# Substitutions in an antibody Fv directed at a Roseobacteraceae thioredoxin

The binder covers a surface near the C-terminus of a Roseobacteraceae thioredoxin, made up of a strand, a proline-containing loop and a helix. Exposed hydrophobic side chains lie there alongside acidic ones. All structures and binding outcomes described here are computed, and none comes from an experiment.

Target: MVDYIDDTDFDAKVLKSDTINVVLFRATWAGSSNFAYLDLERAEKSFPQTAKAFYLDMDYSVKVPQTYSVNIYPTFLVFQNGKEVFRYPSWPAPIDILGWISDLKD

Starting Fv: VH: QVQLQQPGAELVKPGASVKLSCKASGYDIKYYYTHWVKQRPGRGLEWIGRILPEYGIIKYNEKFKSKATLTVDKPSSTAYMQLSSLTSEDSAVYYCARSPAANPSSLDYWGQGTTLTVSS VL: QAVVTQESALTTSPGETVTLTCRSSTGAVTDEYYANWVQEKPDHLFTGLIGGSLERQPGVPARFSGSLIGDKAALTITGAQTEDEAIYFCALRQDTRLVFGGGTKLTVL

Modelled complex:
């Protein structure tokens, strides 16, 4: 359950949410973006109820990537209390998304 | 070449504090976790905590929250662990180890450890 | 309060394949525990072998591999060598904490 978001619903779903929100910025055709999405989808199955997963397609959303200076894909941003609190702006694996969430709690 | 350099030994008295150092070379310490691990004979390895300077993340094993304080001095590329109110239970070998920010649990490079002796 | 359990000692011979295991008291070791493996040689020489996503760490010989087998994490040495005589620790992620096993002493005779 990695929810699609774009420039129109990012504020409501990510910034105004009280969960820890992991957002994958991806490009539709990039191979590394596919592996990053699969990693996020796998980790999401073990997310606490206080965390959520989203993805944004940089081919169709320009405003949010510009606002957060996301210039490469795939990029993970993590939001808490309306603020960016962690980013991983480059792949390769291996990554530990559950570890990011755990280290950001409290 | 990635290296974590620690002093070989420290001798301190009970009740004192000590600040153990871990000098990183071959990488930018700001962008990596530095972990601290305690080893006592017959007690195995105990994870104390980790620090990631870039995002101000510091996490402790609950057992060590009141004992250890983790810091990093970025200009000198040196991580520190301060241990307070020392007792004989704190006598151990203390290691620093590194992990990538994206994979906090994966310890790749280790220091050779500092042997701390707490004795009168 | 998880207990991570490893064999206390194993003996093998040069050229043999040996598998070390790591289990958790809290249940099956799945990929969410990010099991990783480190080697300790004499004089406190610790080296990361297998990272939490089962990747071989830099400079680690190809004979070392990590896997999940049944309900355990496993470290396999395919074609053991005399220099592989060491103590091997696994570590499991449990929330924020890393929890180490007691270590396996591998003897190569």
């Amino acid at each position: 359950m990695v929810d699609y978001i774009d420039d129109t619903d990012f504020d409501a779903k990510v910034l105004k949410s009280d969960t820890i929100n992991v957002v994958l910025f991806r490009a539709t055709w990039a191979g590394s973006s596919n592996f990053a999405y699969l990693d996020l989808e796998r980790a999401e199955k073990s997310f606490p109820q206080t965390a959520k997963a989203f993805y944004l397609d940089m081919d169709y959303s320009v405003k949010v990537p510009q606002t957060y200076s996301v210039n490469i894909y795939p990029t993970f941003l993590v939001f808490q209390n309306g603020k960016e609190v962690f980013r991983y702006p480059s792949w390769p694996a291996p990554i530990d998304i559950l570890g990011w969430i755990s280290d950001l709690k409290d | 070449q990635v290296q974590l350099q620690q002093p070989g030994a420290e001798l301190v008295k009970p009740g004192a504090s000590v600040k153990l150092s871990c000098k990183a070379s071959g990488y930018d310490i700001k962008y990596y976790y530095t972990h601290w691990v305690k080893q006592r004979p017959g007690r195995g390895l105990e994870w104390i905590g980790r620090i990631l300077p870039e995002y101000g993340i510091i996490k402790y094993n609950e057992k060590f929250k009141s004992k250890a304080t983790l810091t990093v001095d970025k200009p000198s590329s040196t991580a520190y662990m301060q241990l307070s109110s020392l007792t004989s239970e704190d006598s151990a070998v203390y290691y620093c180890a590194r992990s990538p920010a994206a994979n906090p649990s994966s310890l790749d490079y280790w220091g050779q450890g500092t042997t701390l002796t707490v004795s009168s | 309060q998880a207990v991570v359990t490893q064999e206390s000692a194993l003996t093998t011979s040069p050229g043999e394949t040996v598998t070390l295991t790591c289990r958790s008291s809290t249940g099956a070791v799945t990929d969410e525990y990010y099991a990783n493996w480190v080697q300790e040689k004499p004089d406190h020489l610790f080296t990361g072998l297998i990272g939490g996503s089962l990747e071989r760490q830099p400079g680690v010989p190809a004979r070392f591999s990590g896997s999940l087998i049944g309900d355990k994490a496993a470290l396999t040495i395919t074609g053991a060598q005399t220099e592989d005589e060491a103590i091997y620790f696994c570590a499991l992620r449990q929330d924020t904490r890393l929890v180490f096993g007691g270590g396996t002493k591998l003897t190569v005779l």

Numbering is sequential along each chain and follows no antibody scheme. At the start, heavy CDR-H2 lies against target Val85 to Arg87, and CDR-H3 reaches target Tyr88, Pro94 to Asp96 and Trp100. Heavy Tyr33 and Arg50 engage target Asp103, while the light chain meets target Ser46, Pro94, Asp96 and Ser102. Each variant is made from the running best and compared with it.

## 1. Heavy N103I and light Y34F

Heavy N103I with light Y34F is predicted to boost binding, and the pair is carried forward. In CDR-H3, heavy Asn103 touches target Pro94, whereas isoleucine also reaches Ile95. In CDR-L1, light Phe34 gives up the tyrosine's hydrogen bond to target Asp96 but still rests against it and adds Ile95. Greater nonpolar coverage of this loop may outweigh the lost bond and two more lost between CDR-L3 and target Ser102, though neither substitution can be credited alone.

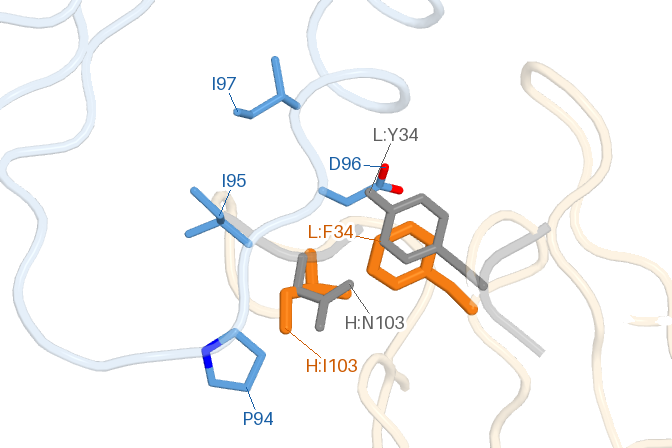
Heavy N103I and light Y34F beside target Pro94 to Ile97, with old side chains gray, new ones orange and target residues blue. Here and below, any dashes link polar atoms that lie close in one sampled model; the discussion ignores those that don't recur across predictions.

## 2. Heavy Y33K and light D31Y

With heavy Y33K and light D31Y, predicted affinity falls sharply. Heavy Tyr33 in CDR-H1 hydrogen-bonds to target Asp103, while light Asp31 has no steady contact. The variant cannot be placed reliably on the target. Lysine could complement the aspartate's charge, but may position its polar group less well than a rigid ring does; the light substitution could also be responsible.

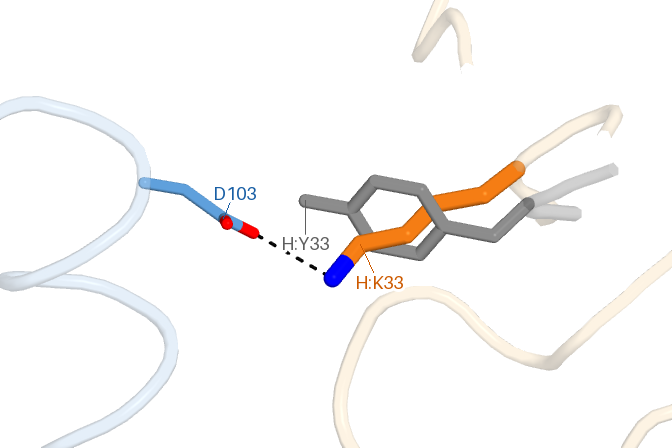
Heavy Y33K near target Asp103.

## 3. Heavy Y55R

Heavy Y55R ranks far worse. The CDR-H2 tyrosine lies against target Val85 and Phe86 and hydrogen-bonds to the Arg87 backbone, and with arginine the model finds no dependable binding geometry. The likely cost is losing a ring that combines nonpolar packing with a well-placed hydroxyl.

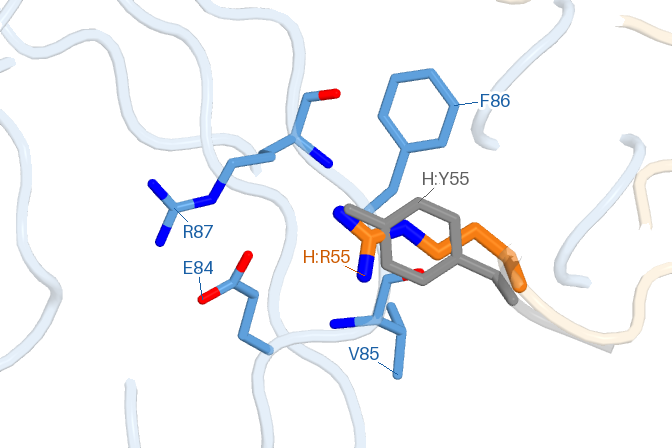
Heavy Y55R beside target Glu84, Val85, Phe86 and Arg87.

## 4. Light D31N and T96S

Light D31N with T96S leaves predicted binding about the same and is not kept. Light position 31 stays free of steady contacts. In CDR-L3, light Ser96 merely touches target Ser102, to which the threonine hydrogen-bonds, and heavy Tyr55 loses its bond to target Arg87. Heavy Pro104 regains contact with target Trp100, which may offset these losses.

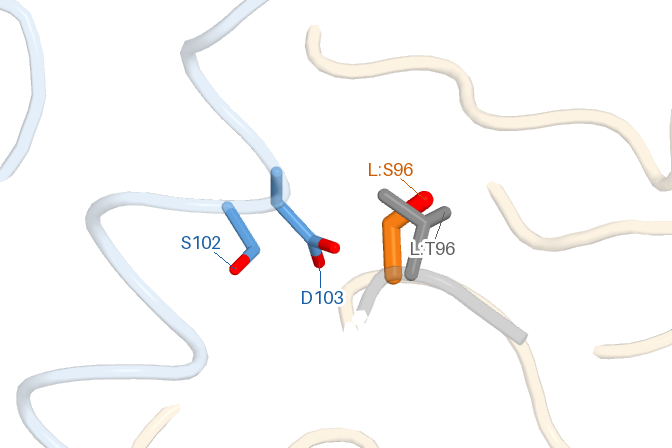
Light T96S near target Ser102 and Asp103.

## 5. Light E55N

Light E55N ranks level with the running best, which stands. In CDR-L2, the glutamate only grazes target Pro94. Asparagine sits more firmly against it as light Ser53 loses that contact, suggesting an even exchange.

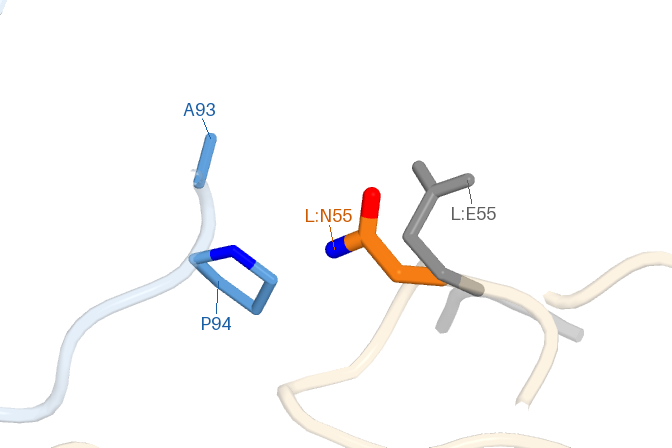
Light E55N near target Ala93 and Pro94.

## 6. Heavy S99G and A101L

Heavy S99G with A101L is computed to be favorable and becomes the running best. Heavy Ala101 touches target Phe86; leucine extends to Tyr88 and adds a backbone hydrogen bond to Trp100. Heavy Pro104 also settles against target Gly99 and Trp100, although two light-chain contacts lapse. Leucine plausibly fills this aromatic patch better. Heavy position 99 makes no steady contact in either form, but glycine could help by reshaping CDR-H3, so the credit remains with the pair.

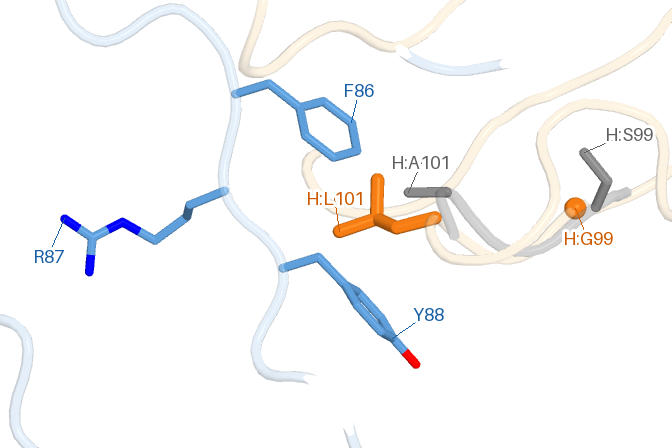
Heavy A101L and S99G with target Phe86, Arg87 and Tyr88.

## 7. Heavy A102Y

Heavy A102Y is predicted to diminish binding. The alanine nestles against target Tyr88 and Ile95, with its backbone hydrogen-bonded to Asp96 and Trp100. Tyrosine keeps Tyr88 and Asp96 and reaches Pro92, but loses Ile95 and the Trp100 bond. The ring seems too large for the alanine's site.

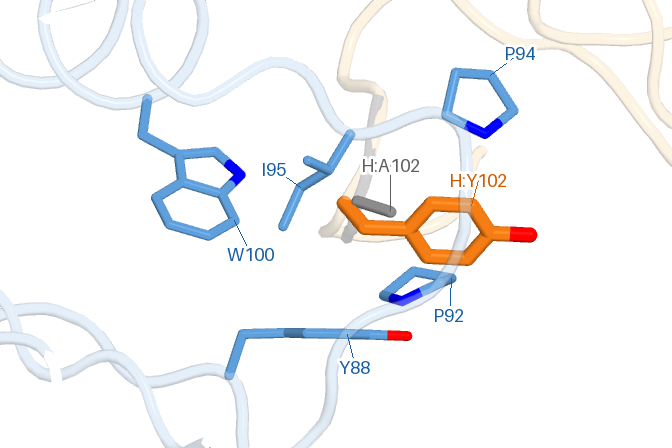
Heavy A102Y among target Tyr88, Pro92, Pro94, Ile95 and Trp100.

## 8. Heavy Y55M and I103Y

Heavy Y55M with I103Y is much less likely to bind, by the model. No reliable complex emerges, so the new contacts are unknown. Methionine lacks the ring and hydroxyl that heavy Tyr55 presents to the target strand, and tyrosine may crowd target Pro94 to Asp96, where heavy Ile103 sits. Either could explain the loss.

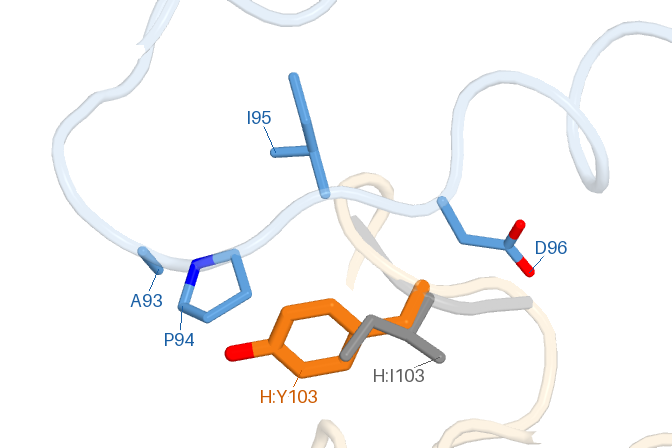
Heavy I103Y beside target Ala93, Pro94, Ile95 and Asp96.

## 9. Heavy I58V

Predicted affinity is essentially unchanged by heavy I58V, which is set aside. Neither side chain steadily contacts the target from this CDR-H2 position, consistent with one carbon making little difference.

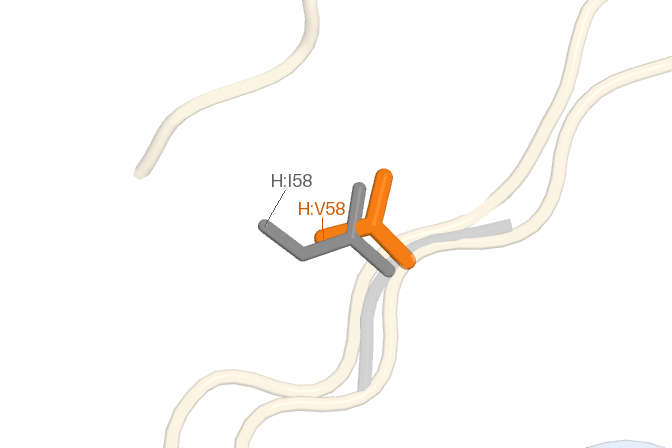
Heavy I58V, with no target residue close enough to be drawn.

## 10. Light Q94D

Predicted affinity rises with light Q94D, and the running best takes it up. Neither residue makes steady target contact. Next to it in CDR-L3, light Asp95 gains a hydrogen bond to target Ser102, while light Phe34 loses touch with target Ile95. The benefit is presumably indirect, perhaps through loop positioning.

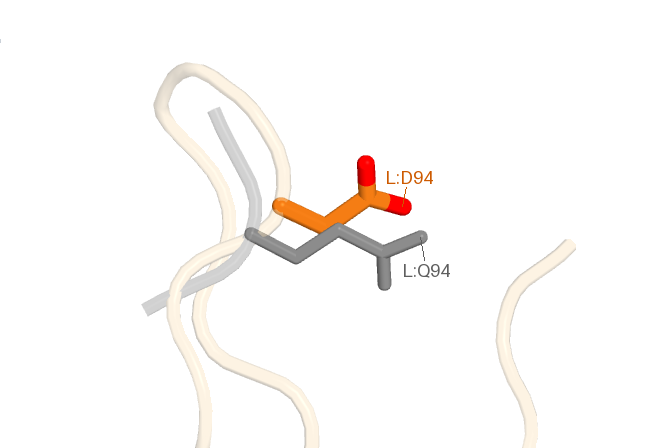
Light Q94D, with no target residue close enough to be drawn.

## 11. Heavy Y55E and K59Y

Heavy Y55E with K59Y is computed to be strongly unfavorable, and its placement is uncertain. Glutamate is a poor chemical match for target Val85 and Phe86. The second substitution removes heavy Lys59, which hydrogen-bonds to the backbone of target Asp103 and Lys105. Two CDR-H2 attachments change together, and their costs cannot be separated.

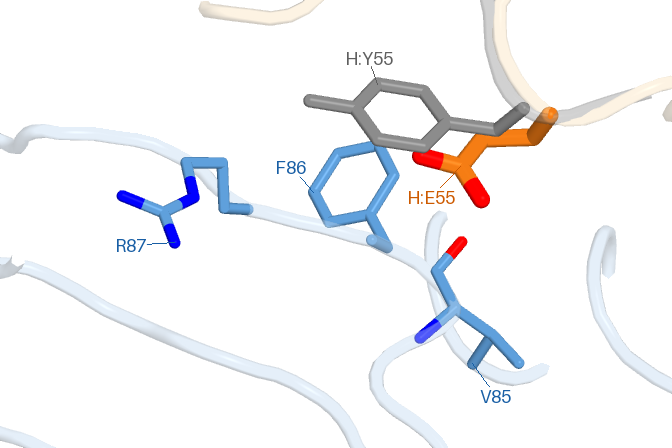
Heavy Y55E beside target Val85, Phe86 and Arg87, with the variant laid onto the earlier design's pose.

## 12. Heavy A102P and light E55N

Heavy A102P with light E55N ranks far below the running best. Proline retains the alanine's contacts, though heavy Ile103 loses target Ile95, light Phe34 regains it, and light Asn55 only brushes target Pro94. These small shifts hardly explain the drop. Because light E55N alone was neutral in an earlier design, proline is the likelier cause, perhaps by straining CDR-H3.

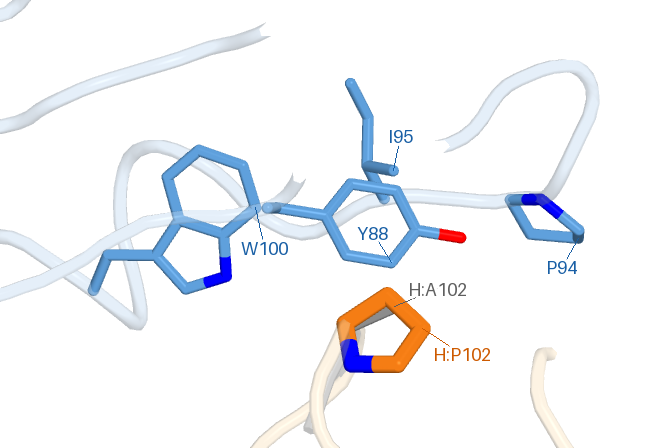
Heavy A102P among target Tyr88, Pro94, Ile95 and Trp100.

## 13. Heavy K30I and A102P

Combining heavy K30I and A102P is predicted to diminish binding greatly. Heavy position 30 in CDR-H1 has no steady contact before or after, and proline again preserves those of alanine. Light Phe34 and Arg93 even gain contacts with target Ile95 and Asp96, respectively. The contacts leave the result unexplained, but the recurring proline is suspect.

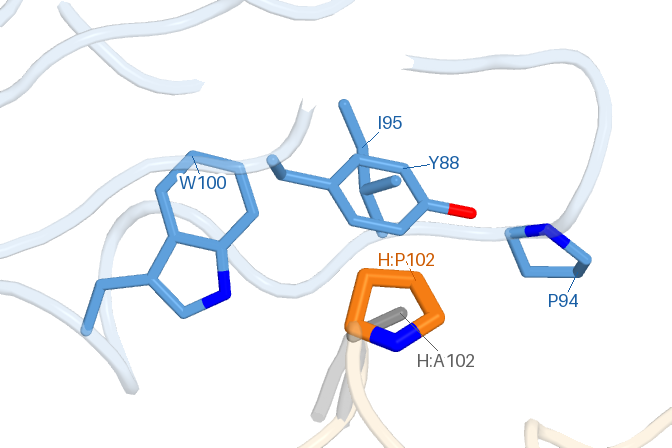
Heavy A102P with target Tyr88, Pro94, Ile95 and Trp100.

## 14. Heavy E54R and A102P

Heavy E54R with A102P is less likely to bind, by the model. Heavy Glu54 in CDR-H2 makes no steady contact, whereas arginine brings a like charge near target Arg87. Heavy Lys59 also loses its bond to the target Asp103 backbone, while proline keeps the alanine's contacts. Repulsion may contribute, but this drop is smaller than in the other proline variants, so arginine's own cost is unclear.

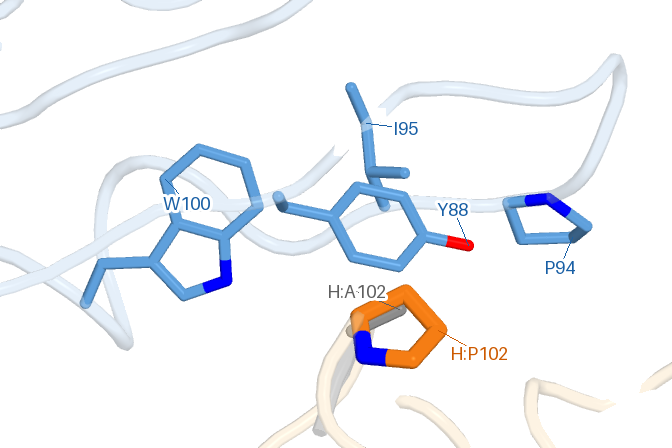
Heavy A102P next to target Tyr88, Pro94, Ile95 and Trp100.

## 15. Light L54S

Light L54S ranks worse. This CDR-L2 position has no steady target contact with either residue. Heavy Lys59 gains a bond to the target Ser102 backbone and light Phe34 reaches target Ile95, so the contacts do not account for the decline. Leucine may support the loop's shape.

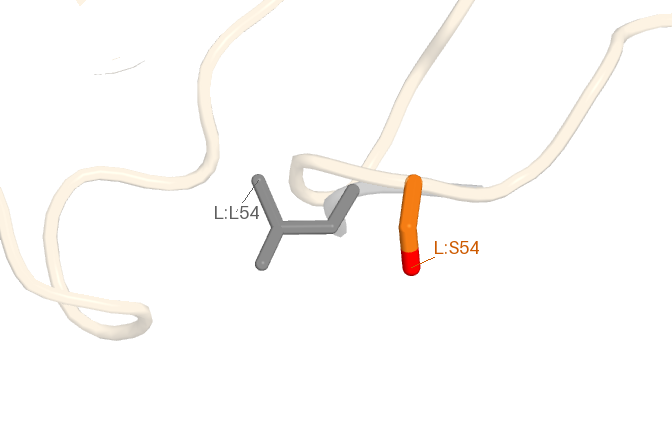
Light L54S, with no target residue close enough to be drawn.

## The resulting design

The overall best is variant 10, carrying heavy S99G, A101L and N103I and light Y34F and Q94D. It ranks far better than the start, and its predicted interface is moderately confident.

Final Fv: VH: QVQLQQPGAELVKPGASVKLSCKASGYDIKYYYTHWVKQRPGRGLEWIGRILPEYGIIKYNEKFKSKATLTVDKPSSTAYMQLSSLTSEDSAVYYCARGPLAIPSSLDYWGQGTTLTVSS VL: QAVVTQESALTTSPGETVTLTCRSSTGAVTDEYFANWVQEKPDHLFTGLIGGSLERQPGVPARFSGSLIGDKAALTITGAQTEDEAIYFCALRDDTRLVFGGGTKLTVL

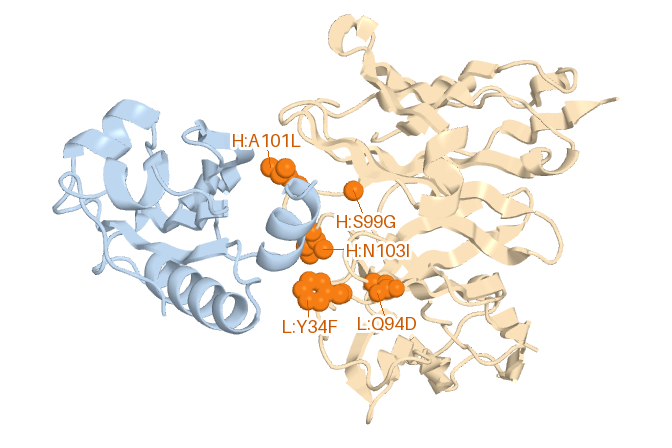
The final complex, with the target pale blue, the binder pale orange and side chains that differ from the start as orange spheres.

## What the predictions favor

The predictions favor nonpolar CDR-H3 side chains of suitable size: heavy Leu101 against target Phe86 and Tyr88, the small heavy Ala102 against target Tyr88 and Ile95, and heavy Ile103 on target Pro94 to Asp96. Heavy Gly99 and light Phe34 accompany the gains without being tested alone. Heavy Tyr55 supplies an aromatic ring to the target strand, and every variant replacing it ranks far worse.

Polar partners surround this core. Heavy Tyr33, Arg50 and Lys59 engage target Asp103, light Arg93 forms a salt bridge with target Asp96, and light Asp95 bonds to target Ser102. Away from direct contact, the model prefers aspartate at light 94 and leucine at light 54. It disfavors tyrosine at heavy 102 and every tested combination with proline there, and it suggests caution in replacing heavy Tyr33 or Lys59 or placing positive charge near target Arg87.